Side-chain chemistry at the edge of a Roadblock/LC7 domain

An exposed β-strand beside a helix poses a twofold chemical problem. A binder must offer hydrogen-bonding partners to the strand's backbone while covering the nonpolar side chains nearby and accommodating the charges around them. The target here, a bacterial Roadblock/LC7 domain-containing protein, presents such a site.

Target sequence: MFKKILQPLVEETEGGVGAILIGYDGIPIDQYVKPEGGLNLGLVAVELVSALKEVKKAVVLLNLGGLEEVSLKTQSFHILVRTLDENYFVALAINDRGNLGKARYLLSRDRIKILEALS

Starting minibinder, 69 residues: ELEIYVLVSIPRSNVEELLQKLRELAGSKNVDVHMFRDDDGNLEIYVEIDDAEKGIILYFHIFVEDDDQ

In silico complex, binder last:
């Protein structure tokens, strides 16, 4: 269902490697990963959930309110995260040769499509 | 090492509390805070929190909203 949105998102993103629609509990709803991208979905999911827990702790501690965007820089990938609702996030992974600005634009565009499909 | 960039907006009324909490946090972690105004005069706050124990650096880019109605 969501691969019709996730696959074009990844393919249109310069340096795009994969995208994951995922719950806060770390369980993916759907995903698309390029076969040659070198992305280990299990490790990405673990790292993503761990990072978001640290961000949430800091947001609560500092009373920051709502998140607009989270991005993670790992050794091999940049991962852009946008919230969908209180339970789900969409994440887009790009390699070190990718265009982060275009990735932000495309993720923001397709976040709306994903929200519509979830409803 | 994991670098995490967070974009967030807060109302102006929360800024004093934020700065107090950052001062408290700086007693136990490596915290760096920069404040400036953008080209439109909006206040922006940049916070770097380096948690070496976890191998994580948090970069907050905080947009301060006017809550005038």
């Amino acid at each position: 269902m969501f691969k019709k949105i996730l696959q074009p998102l990844v393919e249109e993103t310069e340096g795009g490697v994969g995208a994951i629609l995922i719950g806060y509990d770390g369980i993916p709803i759907d995903q698309y990963v390029k076969p040659e991208g070198g992305l280990n979905l299990g490790l990405v999911a673990v790292e993503l959930v761990s990072a978001l827990k640290e961000v949430k702790k800091a947001v609560v501690l500092l009373n920051l309110g709502g998140l607009e965007e989270v991005s993670l820089k790992t050794q091999s990938f940049h991962i852009l995260v946008r919230t969908l609702d209180e339970n789900y996030f969409v994440a887009l992974a790009i390699n070190d040769r990718g265009n982060l600005g275009k990735a932000r634009y495309l993720l923001s565009r397709d976040r709306i499509k994903i929200l519509e499909a979830l409803s | 090492e994991l670098e995490i960039y967070v974009l967030v907006s807060i109302p102006r009324s929360n800024v004093e509390e934020l700065l107090q909490k950052l001062r408290e946090l700086a007693g136990s972690k490596n915290v760096d805070v920069h404040m400036f105004r953008d080209d439109d005069g909006n206040l922006e706050i940049y916070v770097e929190i380096d948690d070496a124990e976890k191998g994580i650096i948090l970069y907050f880019h905080i947009f301060v909203e006017d809550d005038d109605q």

The binder's first strand pairs with the target strand that includes Glu68 to Ser71. Its first helix and fourth strand face the adjoining target helix and the loop containing Asn63 and Leu64. Every structure and outcome below is a computed prediction, with no laboratory measurement behind it. Each candidate is built on the current lead, the best design so far, and compared with it.

1. The first candidate combines N14E, E17L and L22F in the binder's first helix. Asn14 grazes the target's Asn63, Glu17 hydrogen-bonds to it, and Leu22 rests on the target's Leu62. With these changes, the predicted interaction is undermined, and the starting design remains the lead. No reliable pose emerges. Losing a hydrogen-bonding group or crowding Leu62 could be responsible, but the effects cannot be separated.

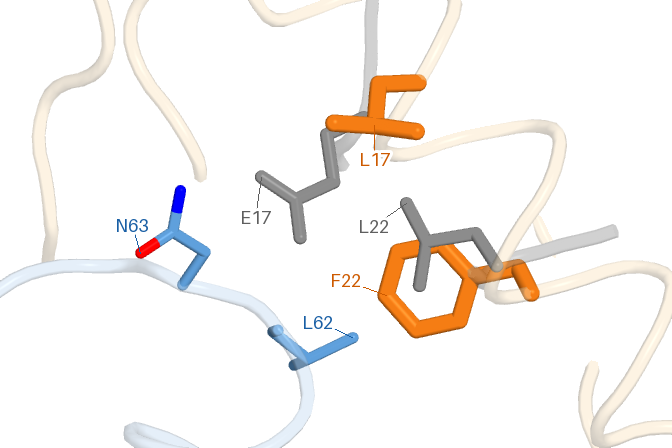
L22F and E17L near the target's Leu62 and Asn63, with old side chains in gray, new ones in orange and target residues in blue. Each close-up shows one of several predicted models, with close polar atoms joined by dashes; the text counts only contacts that most of the models share.

2. L18F replaces a binder leucine that lies against the target's Leu62 and Leu64. Predicted affinity worsens sharply, and the change is discarded. The complex cannot be modelled with confidence. Since phenylalanine is also hydrophobic, shape is the likely difficulty: a broad, rigid ring may not fit where leucine does.

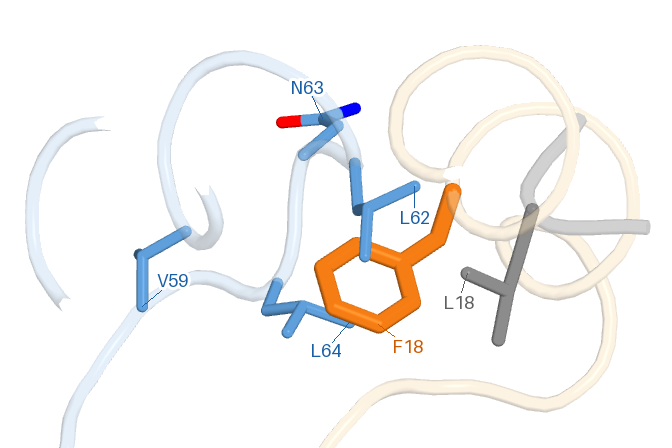
L18F laid onto the earlier design's pose, beside the target's Val59, Leu62, Asn63 and Leu64.

3. K21R and L58F are made together. The binder's Lys21 contacts the target's Leu62, while Leu58, on the fourth strand, only brushes the target's Val55 and Ala58. The pair is predicted to enhance affinity and becomes the current lead. Arg21 keeps the Leu62 contact, reaches the target's Asn63 and hydrogen-bonds to the backbone of its Leu61. Phe58 settles against the target's Glu54, Val55 and Ala58. Arginine plausibly satisfies a carbonyl at the helix end while the ring fills spare room, though neither can be credited alone.

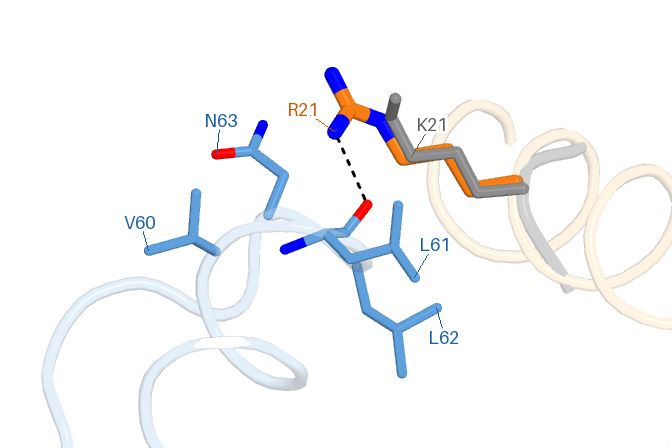
K21R beside the target's Val60, Leu61, Leu62 and Asn63.

4. R21I and F60W alter the newly introduced arginine and the binder's Phe60, which covers the target's Leu62 and Leu64. Together they undermine the modelled interaction and are set aside. Ile21 touches the target's Ala58, Leu61 and Leu62, but its side chain cannot form the hydrogen bond. Trp60 lies against the target's Val55 and Ala58 instead of the leucines. The new nonpolar contacts apparently fail to replace what is lost.

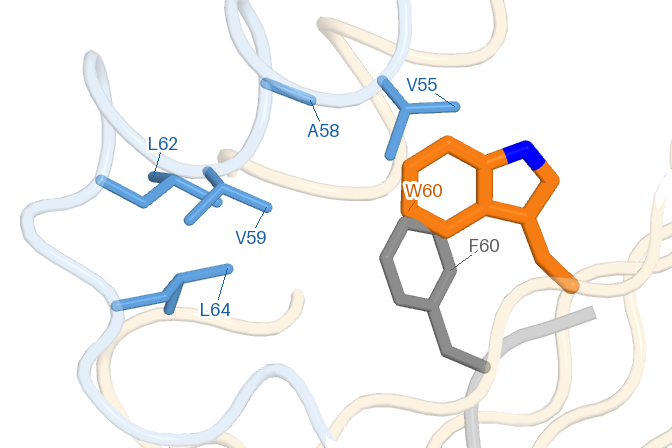
F60W with the target's Val55, Ala58, Val59, Leu62 and Leu64.

5. I4L exchanges isomers on the binder's first strand, where Ile4 touches the target's Ala51 and Val55. Computed affinity improves, and the change is carried forward. Leu4 retains those partners and also reaches the target's Leu72. Along the strand, the binder's Tyr5 gains side-chain contact with the target's Ser71. Leucine branches farther from the backbone than isoleucine, which probably helps it span the gap between the target's helix and strand.

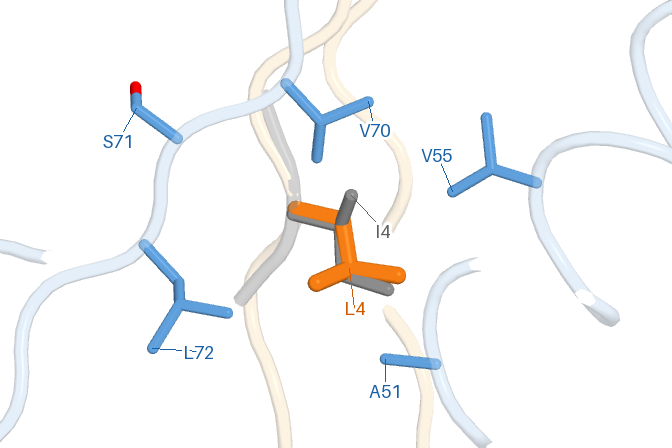
I4L among the target's Ala51, Val55, Val70, Ser71 and Leu72.

6. Y46D and Y59F replace binder tyrosines on the third and fourth strands, neither in steady contact with the target. This candidate is predicted to preserve affinity, and the lead stands. The replacements likewise make no lasting contact, which probably explains their small effect.

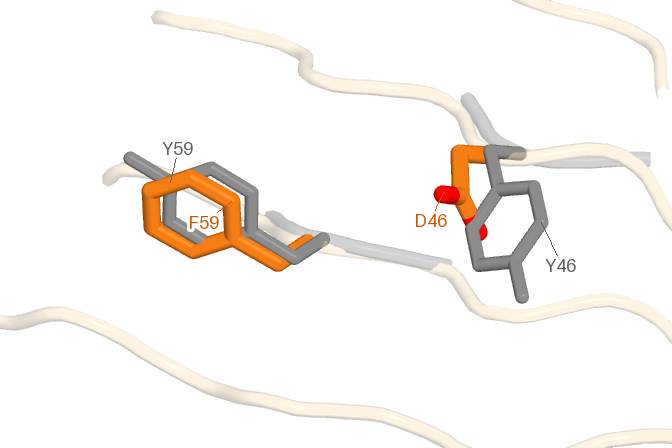
Y46D and Y59F, with no target residue close enough to be drawn.

7. K29M removes a charge from a binder loop position that has no stable partner on the target. The predicted interaction is undisturbed, and the change is not kept. Met29 also stays clear of the target, so its hydrophobic side chain seems to have nothing there to cover.

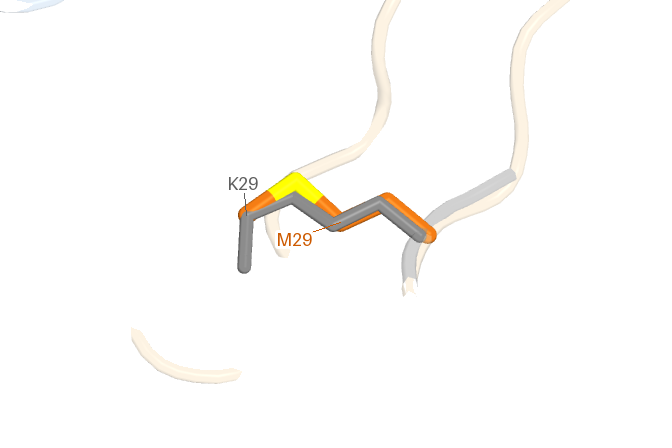
K29M, with no target residue near enough to show.

8. Q20D adds a negative charge to the binder's first helix, where Gln20 makes no sustained target contact. Modelled affinity is maintained, and the lead is unchanged. Asp20 finds no partner either. Although it adjoins Arg21 in sequence, the turn of the helix presumably directs it elsewhere.

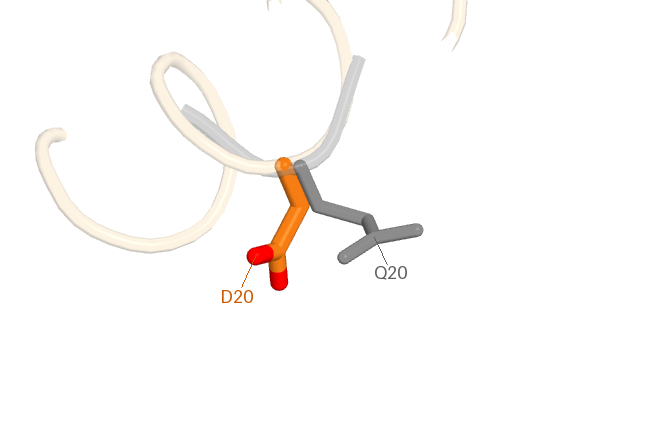
Q20D, with no target residue within drawing range.

9. R21Y replaces the binder arginine that hydrogen-bonds to the target's Leu61 backbone and lies along Leu62 and Asn63. The change is predicted to lower affinity greatly and is rejected. No dependable pose is found. Lysine and arginine are both accommodated here, suggesting that the site suits a long, flexible, positively charged side chain better than a rigid ring.

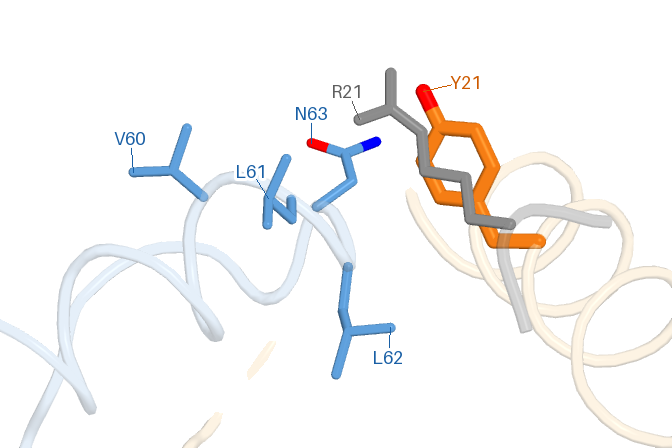
R21Y near the target's Val60, Leu61, Leu62 and Asn63.

10. Y5F and V8I modify the binder's first strand. Tyr5 meets the target's Ser71 through both backbone and side chain, and Val8 touches the target's Leu64. The computed interaction is severely undermined, so neither change is retained. Phe5 keeps the backbone hydrogen bond but loses the side-chain contact, while Ile8 reaches the target's Leu67 as well as Leu64. The binder's Leu7 loses its backbone bond to the target's Glu68. Extra bulk at position 8 may disturb the strand pairing, although the missing hydroxyl could also matter.

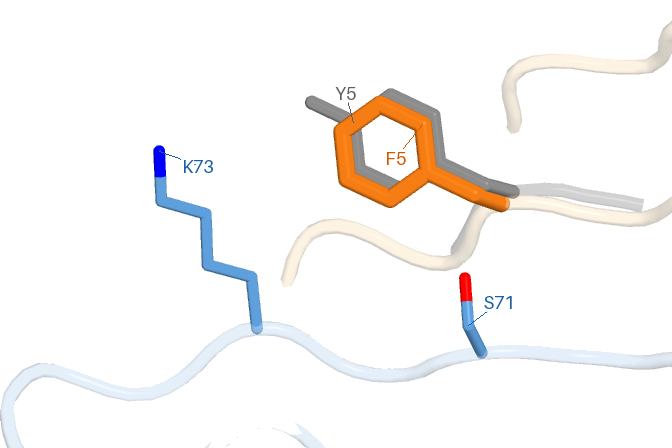
Y5F beside the target's Ser71 and Lys73.

11. The next candidate carries V8A, E17D and L19M. The binder's Val8 contacts the target's Leu64, Glu17 bonds to and rests against the target's Asn63, and Leu19 has no steady partner. Predicted affinity holds about level, and the lead stays. Ala8 still touches Leu64, Asp17 keeps the hydrogen bond without the packing, and Met19 remains uninvolved. The binder's Leu18 slips off Leu64. Shorter side chains at 8 and 17 thus appear tolerable in this combination.

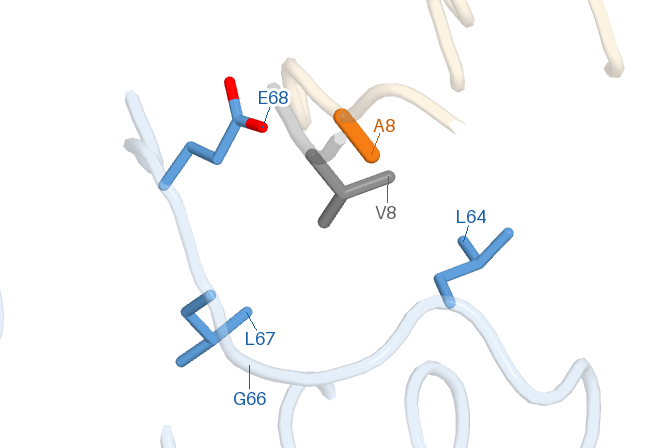
V8A near the target's Leu64, Gly66, Leu67 and Glu68.

12. L4V, L18V and L25K each replace a binder leucine. Leu4 spans the target's Ala51, Val55 and Leu72, Leu18 covers its Leu62 and Leu64, and Leu25 touches its Leu61. The candidate is predicted to be strongly affinity-lowering and is dropped. Val4 retains only Leu72 and Val18 only Leu64, while Lys25 still lies on Leu61. The valines seem too short to bridge their partners, and the new charge may add a cost.

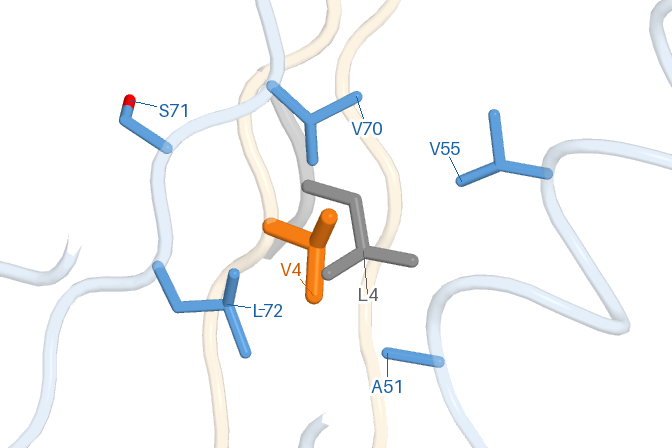
L4V among the target's Ala51, Val55, Val70, Ser71 and Leu72.

13. L7Y, L22H and I49A come together. The binder's Leu7 pairs through its backbone with the target's Glu68 and Glu69 and leans on the latter. Leu22 contacts the target's Leu62, which Ile49 only skims. The modelled interaction is badly undermined, and the lead is retained. Without a trustworthy pose, the cause is uncertain. Histidine may suit the nonpolar Leu62 poorly, alanine may loosen the binder's core, or tyrosine may fit badly at the strand edge.

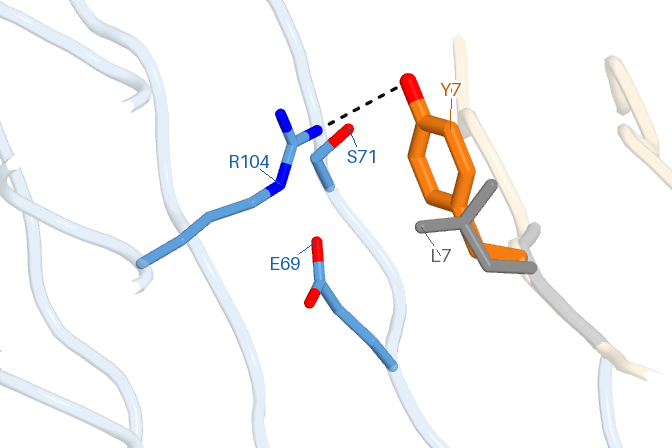
L7Y near the target's Glu69, Ser71 and Arg104.

14. L7R, V8A and I10V all fall on the binder's first strand. Leu7 lies opposite the target's Glu68 and Glu69, while Val8 and Ile10 touch its Leu64. Predicted affinity improves, making this the current lead. Arg7 keeps the backbone pairing, forms a salt bridge with Glu68 and lies against Glu69 and the target's Arg104, despite the latter's like charge. Ala8 makes only glancing contact, and Val10 stays on Leu64. The binder's Ser9 trades its bond to Glu68 for backbone pairing with the target's Gly65 and Gly66. Charge complementarity and a closer approach of the strands may both contribute, though V8A brought no evident gain in its earlier combination.

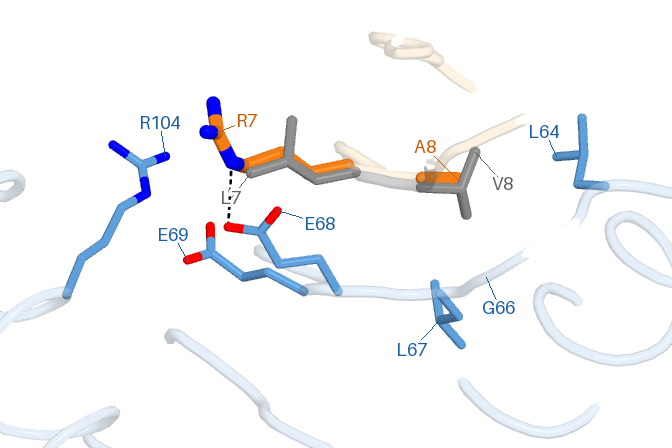
L7R and V8A with the target's Leu64, Gly66, Leu67, Glu68, Glu69 and Arg104.

15. Y46D now appears alone, at a binder position still without steady target contact. It is predicted to preserve affinity and is not adopted. Asp46 remains outside the interface, consistent with the earlier result alongside Y59F.

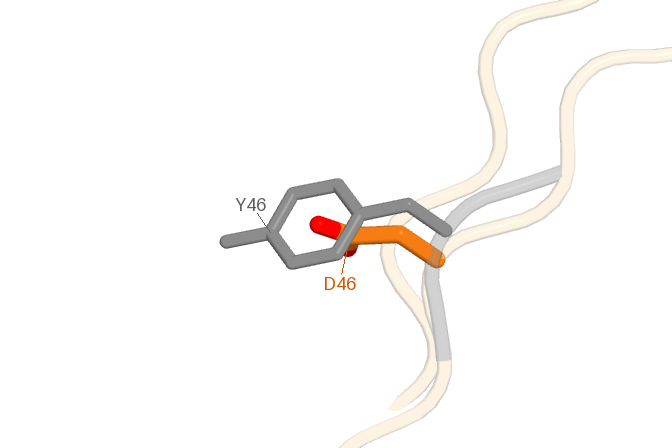
Y46D, with no target residue close enough to appear.

16. L2E, E3Y and R21V are combined. The binder's Leu2 grazes the target's Ala51 and Leu72, Glu3 grazes its Ser71 and Leu72, and Arg21 bonds to its Leu61 backbone. The predicted interaction is heavily undermined, and the changes are discarded. The pose shifts, with Val21 lying against the target's Lys57 and Ala58. Tyr3 gains a backbone bond to the target's Lys73, but Glu2 sits near the target's Glu47. Repulsion between those acids and loss of the arginine's hydrogen bond are both plausible causes.

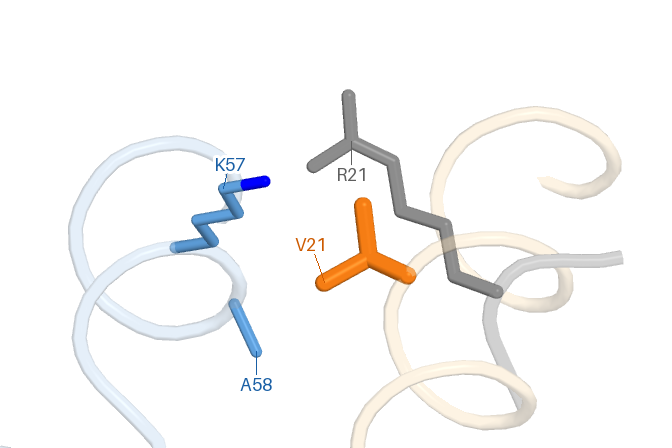
R21V near the target's Lys57 and Ala58, with the old binder laid onto the new pose.

17. A26S adds a hydroxyl to the binder's first helix, where Ala26 has no consistent target contact. Computed affinity is maintained, and the lead stands. Ser26 makes no lasting contact either. The binder's Leu4 loses touch with the target's Leu72, a difference that the local contacts do not explain.

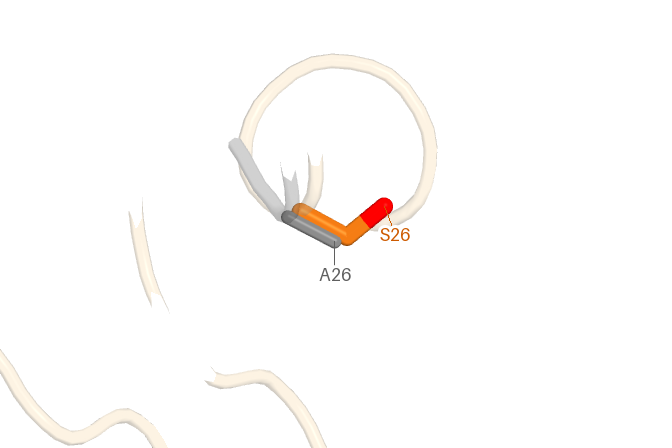
A26S, with no target residue near enough to be drawn.

The best design overall is candidate 14, which carries I4L, L7R, V8A, I10V, K21R and L58F. Its interface is modelled with confidence, and its predicted binding is far better than that of the starting design.

Final sequence: ELELYVRASVPRSNVEELLQRLRELAGSKNVDVHMFRDDDGNLEIYVEIDDAEKGIIFYFHIFVEDDDQ

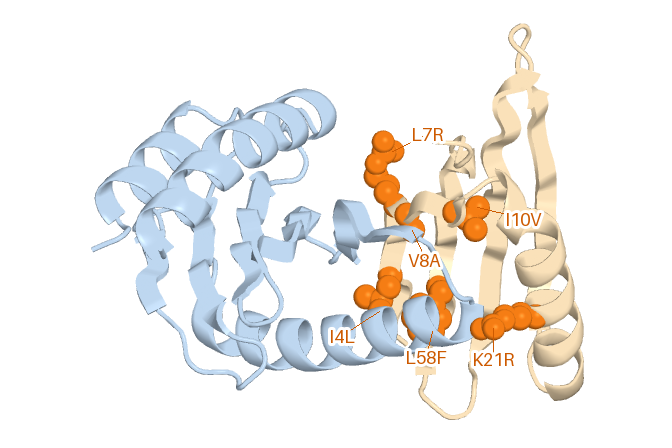
The whole final complex, with the target in pale blue, the binder in pale orange and side chains that differ from the start as orange spheres.

The predictions favor a binder whose first strand pairs with the target backbone through positions 5, 7 and 9. Along that strand they favor leucine at 4, reaching between the target's Val55 and Leu72, and, as a group, arginine at 7 beside the target's Glu68 with small nonpolar residues at 8 and 10. The target's Leu61, Leu62 and Leu64 are covered by binder leucines at 18, 22 and 25, together with Phe60 and Ile62. Arginine at 21, bonded to the end of the target helix, is favored jointly with phenylalanine at 58 against that helix's face. An acid at 17 supplies a hydrogen bond to the target's Asn63, and the binder's Lys54 forms a salt bridge with the target's Glu54.

The clearest things to avoid are phenylalanine at 18 and tyrosine at 21, each strongly disfavored alone. With less certainty, because they come with other changes, the predictions also disfavor valine at 4 or 18, branched nonpolar residues at 21, rings at 7 or 22, tryptophan at 60, an acid at 2, and phenylalanine at 5 paired with isoleucine at 8. The changes tried at binder positions 19, 20, 26, 29, 46 and 59, which lack steady target contact, make little predicted difference.